Designing a minibinder against ApaG

The target is the protein ApaG from Shewanella sp.

Target sequence: MSALDDSIRVEVKTEYIEQQSSPEDQKYLFSYTITIINLGEQAAKLETRHWIITDANGKISEVQGAGVVGETPTIPPNTAYQYTSGTVLDTPLGIMYGTYGMVSESGEHFKATIKPFRLALPGLLH

Starting binder sequence: MREYSKEEYKKPLEKFLEVLKEFLEEIASNKDNSESSKREYSYIKKVYNRRLKGYKKGKYSAEQ

Computed backbone of the complex, before any changes:
């Protein structure tokens, strides 16, 4: 485990998107805004993402791909990169977690960990 | 990981339970007495208890 793994801090804010959701069809749309903060001394490029999404029924969805929102950003030391994306759950509650595959300017590959965060409807309807 | 074996569901369920417990503690600490907050707490508690019961029996997904 390299010290680079600890150089990236990931912060998440989520929002339930009521206008795009259909509870009667068991479709609950959430957005998540990710802030990726480079606390290290080298620039780091985000190359891949890996998400695991679990809903209240135990359904697991796995998402892997290049970049985020069509980009592979390079994040200089002491800066941050922020993006917003979304996902649809079958239930009004679930969690997400995963990793970003990163490469430092020195060419070292490492992973930035996204701690589990919740996707939850604020207050349930009747 | 395309389809999960029984054992592969264990860690995601453990994380799920951990996150739900933290969520319940946060809601309780806010002292919000609104009806929507009470319903949210009740729903999350219900899911937490159901999934925890399954976890203790080795049932890591709802399909099991």
């Amino acid at each position: 485990m390299s010290a680079l793994d600890d150089s990236i801090r990931v912060e998440v804010k989520t929002e339930y998107i009521e206008q795009q959701s259909s509870p009667e069809d068991q479709k609950y749309l959430f957005s998540y805004t990710i802030t990726i903060i480079n606390l290290g001394e080298q620039a780091a490029k985000l190359e891949t993402r890996h998400w695991i999404i679990t809903d209240a029924n135990g359904k697991i969805s796995e998402v892997q791909g290049a970049g985020v929102v069509g980009e592979t950003p390079t994040i200089p030391p002491n800066t941050a990169y922020q993006y917003t994306s979304g996902t649809v759950l079958d239930t009004p509650l679930g969690i997400m977690y995963g990793t970003y595959g990163m490469v430092s300017e020195s060419g070292e590959h490492f992973k930035a960990t996204i701690k589990p965060f919740r996707l939850a409807l604020p207050g349930l309807l009747h | 990981m395309r389809e999960y074996s029984k054992e592969e569901y264990k860690k995601p369920l453990e994380k799920f339970l951990e996150v739900l417990k933290e969520f319940l503690e946060e809601i309780a600490s806010n002292k919000d007495n609104s009806e929507s907050s009470k319903r949210e707490y009740s729903y999350i508690k219900k899911v937490y208890n159901r999934r925890l019961k399954g976890y203790k029996k080795g049932k890591y997904s709802a399909e099991q």

All structures and binding effects described here are computed predictions, and none has been measured.

The first mutant changes V to W at position 47, in the binder's second helix, and is predicted to impair binding. V47 rests against target A56 and L93, whereas the tryptophan version cannot be placed on the target with confidence. A site that suits a small branched side chain probably lacks room for an indole ring. The starting design remains the baseline.

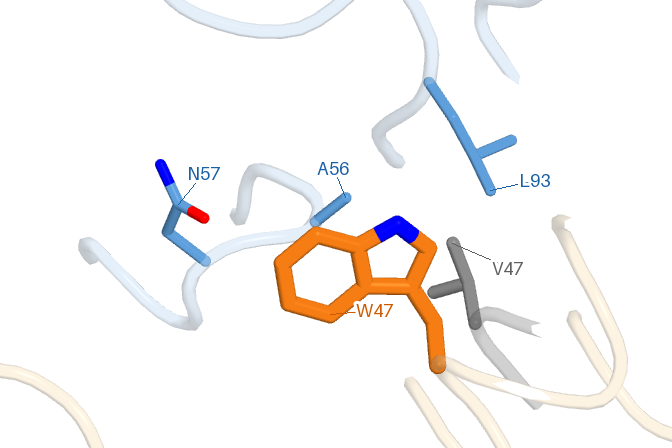
V to W at position 47, with the old side chain in gray, the new one in orange, and target A56, N57 and L93 in blue. Dashes in these pictures mark polar contacts in a single prediction; some don't hold up in repeat predictions, and the text doesn't count them.

Changing M to Q at position 1 and Y to F at position 43 leaves predicted binding about the same. M1 only grazes target E62, and glutamine makes no lasting contact. In the second helix, F43 keeps the tyrosine's contacts with target P92, L93 and L124 and adds H126, suggesting that the ring matters more than its hydroxyl. Neither mutation is kept.

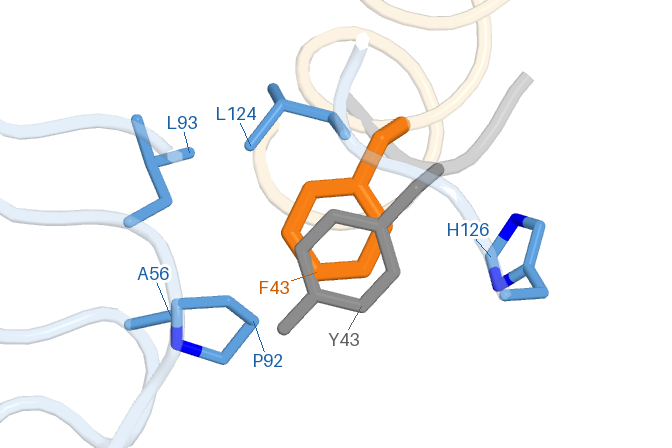
Y to F at position 43, beside target P92, L93, L124 and H126.

The mutation of V to E at position 19, in the first helix, is predicted to improve binding. Valine touches target I95 and P116. Glutamate retains I95 and lies against target R118, forming a salt bridge, while binder I44 loses target L93. In this setting, glutamate seems to offer both a nonpolar stem for packing and a charge that reaches the arginine. This mutant becomes the baseline.

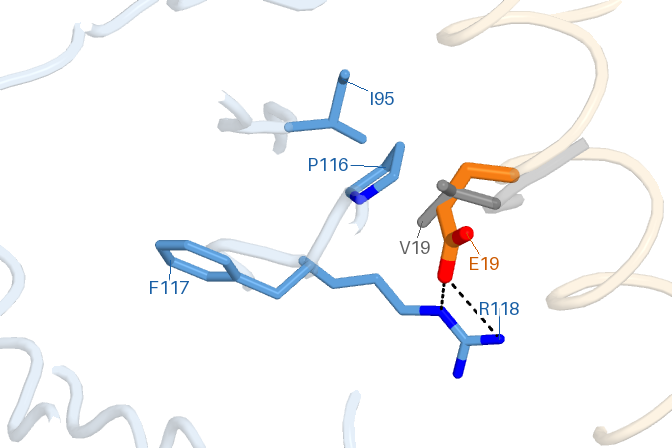
V to E at position 19, with target I95, P116 and R118.

The next mutant combines E to V at position 19 with K to L at position 45, and is predicted to impair binding severely. No reliable bound arrangement emerges. Valine cannot form the salt bridge to target R118, but the starting design docks with V19, so that loss is an incomplete explanation. K45, in the second helix, has no stable target contact, and the leucine's share of the damage is unknown. The baseline stands.

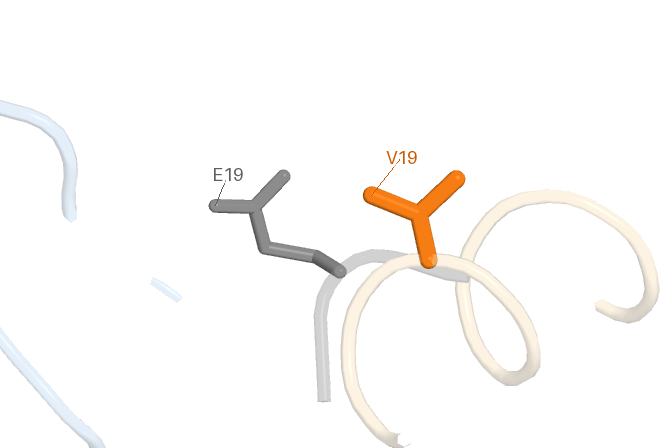
E to V at position 19, with the old binder superimposed on the new pose.

Changing E to D at position 19 is expected to impair binding. Aspartate touches target I95 and P116 but makes no salt bridge with R118. The binder also shifts, and its Y9 and P12 lose contact with target I60. The charge is the same, so the likely problem is reach, since aspartate is one methylene shorter. E19 stays.

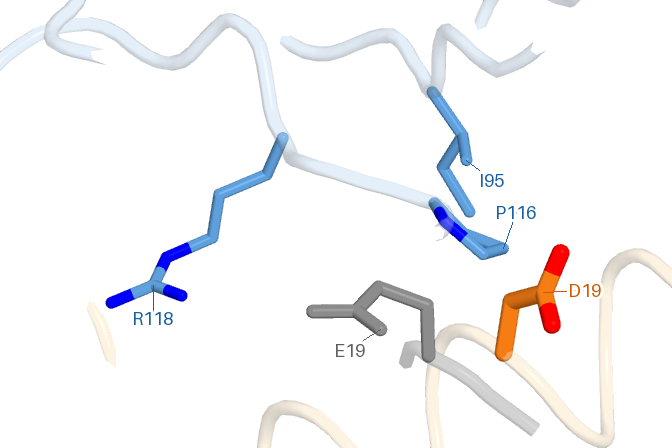
E to D at position 19, near target I95, P116 and R118.

With E to A at position 40, in the second helix, predicted binding is essentially unchanged. Glutamate lies against target G123 and L124 and hydrogen bonds to the L124 backbone. Alanine keeps only the packing with L124, so the hydrogen bond appears dispensable, or is offset by new contacts such as binder I27 with target H126. The mutation is not adopted.

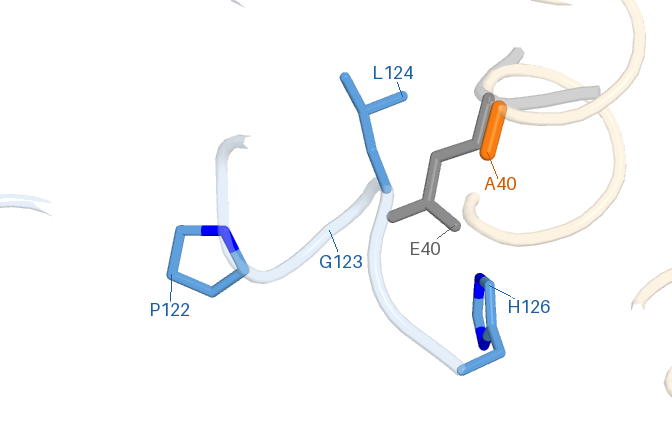
E to A at position 40, alongside target G123, L124 and H126.

Pairing L to V at position 20 with R to Q at position 50 also makes little difference to predicted binding. In the first helix, the shorter V20 now only brushes target L93. In the second, Q50 loses the arginine's hydrogen bond to the backbone of target A56. Neither interaction seems essential, though a new contact between binder F16 and target A56 may compensate. The baseline is retained.

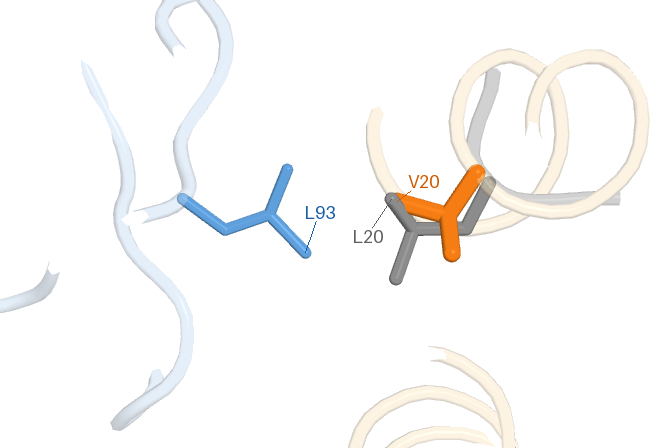
L to V at position 20, next to target L93.

Changing P to I at position 12, in the first helix, is predicted to improve binding greatly. Proline touches target I52 and I60. Isoleucine holds both and adds T54, while binder F16 gains target A56. The larger branched side chain probably covers this mostly nonpolar strand surface more fully. Replacing proline also restores a backbone amide hydrogen, which may steady the helix. I12 joins E19 in the baseline.

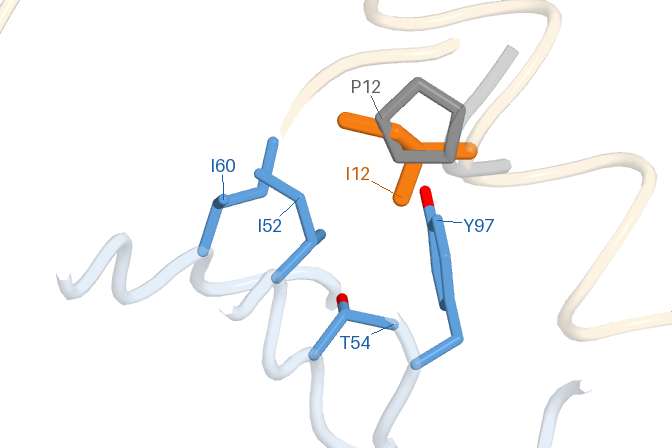
P to I at position 12, with target I52, T54, I60 and Y97.

A mutant with I to Q at position 12 and F to N at position 16 is predicted to impair binding sharply. In the baseline, I12 covers target I52, T54 and I60, and F16, one helical turn along, covers T54, D55, A56 and I95. With polar amides at both positions, the binder finds no convincing placement. The pair probably forms a hydrophobic anchor, although their separate contributions are unresolved. Both mutations are discarded.

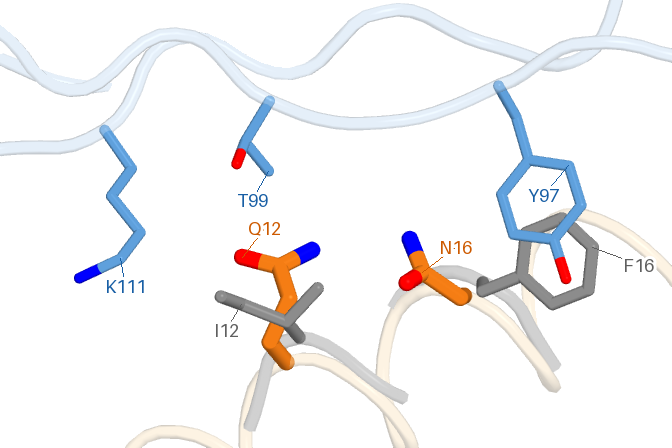
I to Q at position 12 and F to N at position 16, with the old binder overlaid on the new pose and target Y97, T99 and K111 shown.

The mutation of S to D at position 37, in the second helix, is computed to impair binding. Neither residue has a persistent contact with the target. Elsewhere some contacts form and others disappear, including that of binder F16 with target A56, but they offer no clear explanation. The baseline keeps S37.

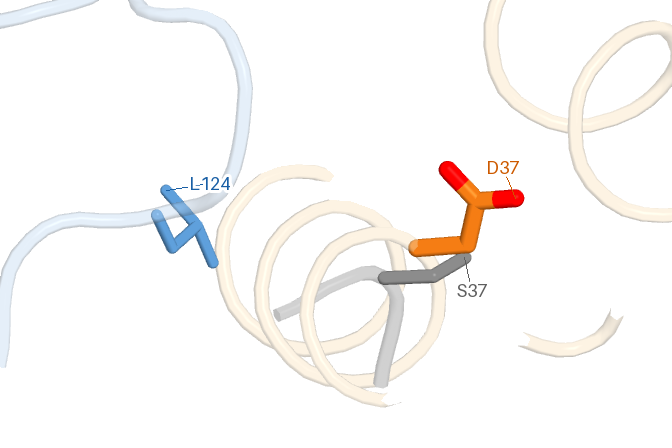
S to D at position 37, with target L124.

Changing F to W at position 23 together with E to A at position 40 is predicted to impair binding. In the first helix, W23 keeps the phenylalanine's contacts with target L93, R118 and A120 and adds L124, which position 40 touches before and after. However, binder I12, F16 and L20 lose target T54, A56 and L93, respectively. Since A40 is neutral on an earlier baseline, the bulky tryptophan is the likelier cause, perhaps by nudging the helix out of place. Neither mutation is carried forward.

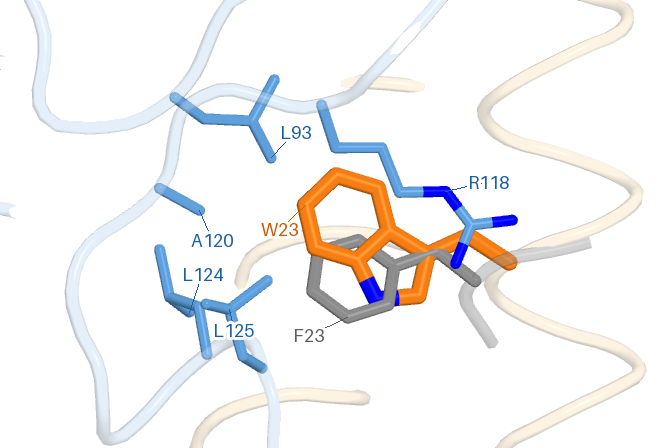
F to W at position 23, among target L93, R118, A120 and L124.

Changing E to H at position 63, in the binder's C-terminal loop, has no appreciable effect on predicted binding. The backbone of E63 hydrogen bonds to that of target N57, whereas histidine makes no lasting contact. This bond near the chain end apparently contributes little, and E63 remains.

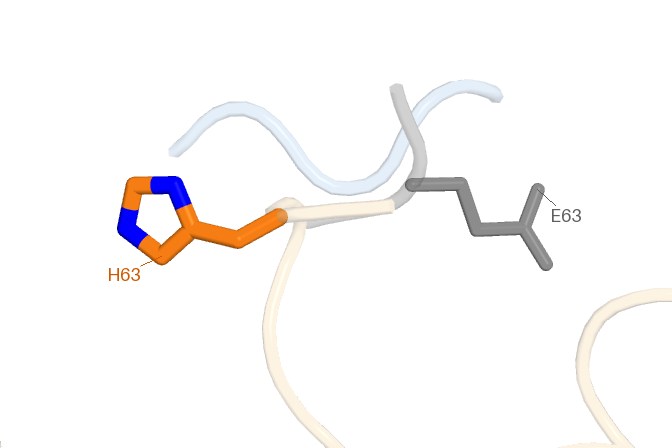
E to H at position 63, with the old binder superimposed on the new pose.

The next mutant carries F to Y at position 23, N to K at position 30 and A to P at position 62, and is predicted to improve binding slightly. Y23 meets target L93, R118 and A120 just as phenylalanine does, and position 30, in the first helix, has no regular partner in either form. P62 extends the alanine's contact with target G58 to K59 and may stiffen the binder's tail. The small gain cannot be assigned to any one mutation, and all three enter the baseline.

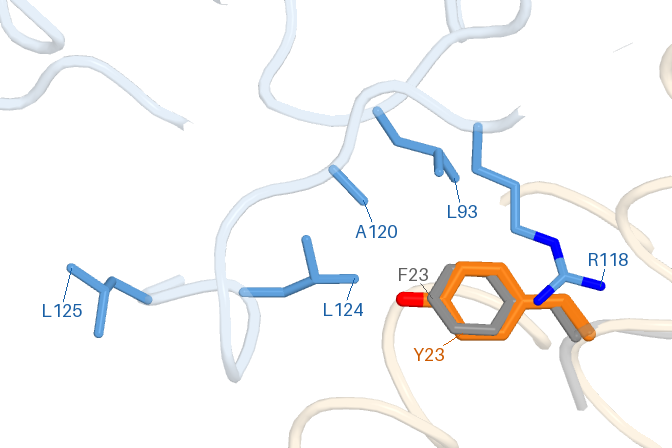
F to Y at position 23, beside target L93, R118 and A120.

Combining Y to M at position 4, K to I at position 15 and P to G at position 62 leaves expected binding much as it is. In the N-terminal loop, M4 keeps target I60 but replaces a hydrogen bond to target E62 with simple packing. In the first helix, I15 adds target I95 and P116 to the lysine's contact with Y97. G62 only skims the target, and binder E63 loses its bond to target N57. Gains and losses may cancel, and the baseline is unchanged.

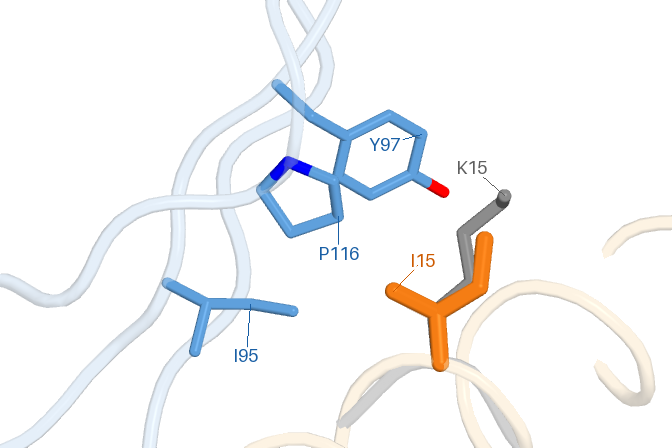
K to I at position 15, with target I95, Y97 and P116.

Changing E to V at position 19 along with E to L at position 40 is predicted to improve binding. V19 gives up the salt bridge but sits against target I95, P116 and R118. L40 keeps target G123 and loses L124, which now contacts binder R39 and forms a backbone hydrogen bond with binder S36. Valine fares worse than glutamate earlier, so the preference at position 19 may depend on its surroundings, now including I12 and Y23, or L40 may outweigh a cost of valine. Both mutations pass into the baseline.

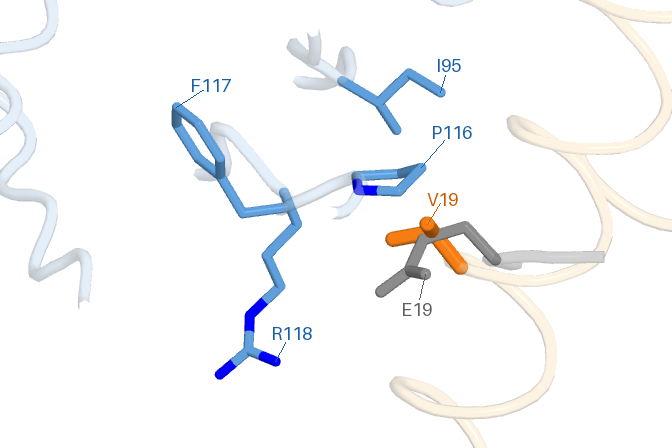
E to V at position 19, near target I95, P116 and R118.

The mutation of K to W at position 15 is predicted to be roughly neutral for binding. Both side chains lie against target Y97 and P116. The hydrocarbon stem of lysine apparently supplies what packing this site needs, and K15 stays.

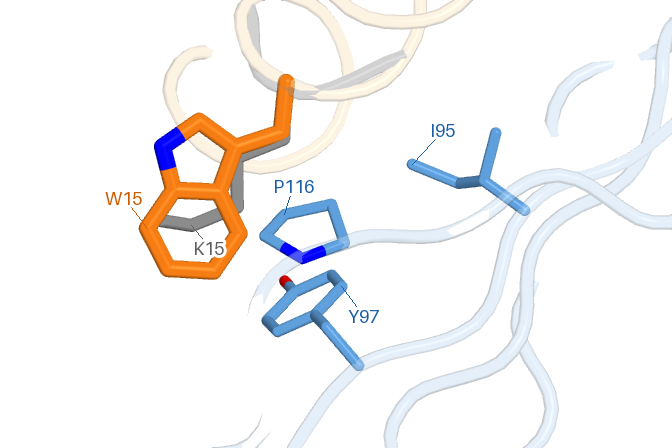
K to W at position 15, alongside target I95, Y97 and P116.

A mutant with L to V at position 20, D to N at position 32 and E to L at position 63 shows little change in predicted binding. V20 still touches target L93, and position 32, in the loop between the helices, has no consistent contact either way. L63 preserves the backbone hydrogen bond to target N57 and adds packing there, while binder Y43 loses target L93. These small exchanges seem to balance, and the mutations are not kept.

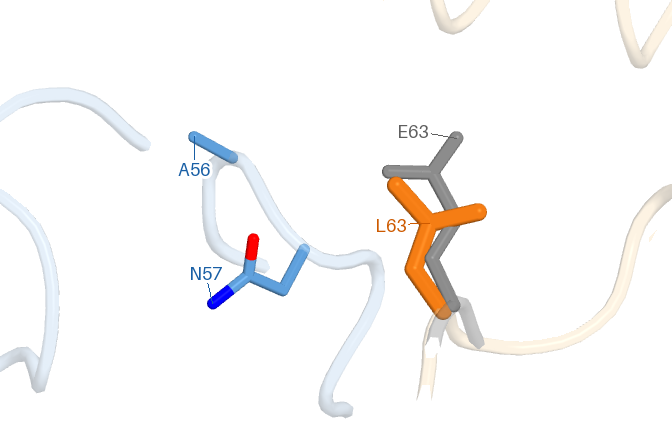
E to L at position 63, next to target A56 and N57.

The best design overall is therefore the baseline that combines V19 with L40. It differs from the start by I12, Y23, K30, L40 and P62, has a confidently modelled interface, and is predicted to bind far better.

Final binder sequence: MREYSKEEYKKILEKFLEVLKEYLEEIASKKDNSESSKRLYSYIKKVYNRRLKGYKKGKYSPEQ

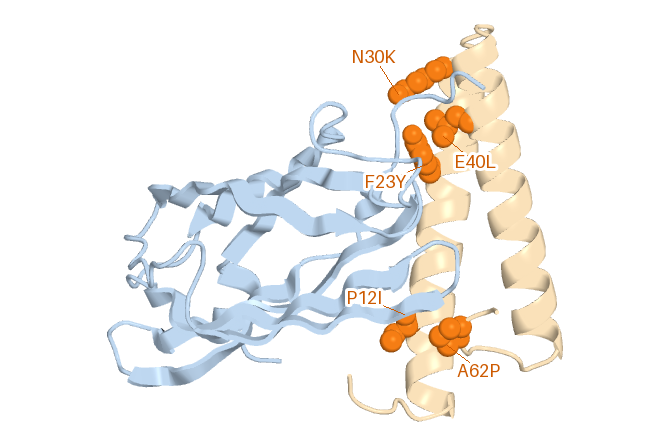
The whole final complex, with the target in pale blue, the binder in pale orange and side chains that differ from the start as orange spheres.

Against ApaG, the predictions favor a first helix that lays a nonpolar face on the target's strands. Binder position 12 is best served by a branched hydrophobic residue covering target I52, T54 and I60, with binder F16 beside it reaching target A56 and I95. Position 19 can carry glutamate, which pairs with target R118, or, in the final context, valine. Position 23 suits a single aromatic ring near target R118 and A120, and binder E26 makes a salt bridge to that arginine.

On the second helix, the favored features are a compact residue at position 47 and an aromatic ring at position 43, both against target L93, with binder S36, R39 and L40 engaging the target's C-terminal loop. Positions 15, 20 and 63 tolerate the substitutions tried. The predictions argue against tryptophan at position 47 and probably at 23, aspartate at 19 or 37, polar residues at 12 and 16 together, and the pairing of V19 with L45.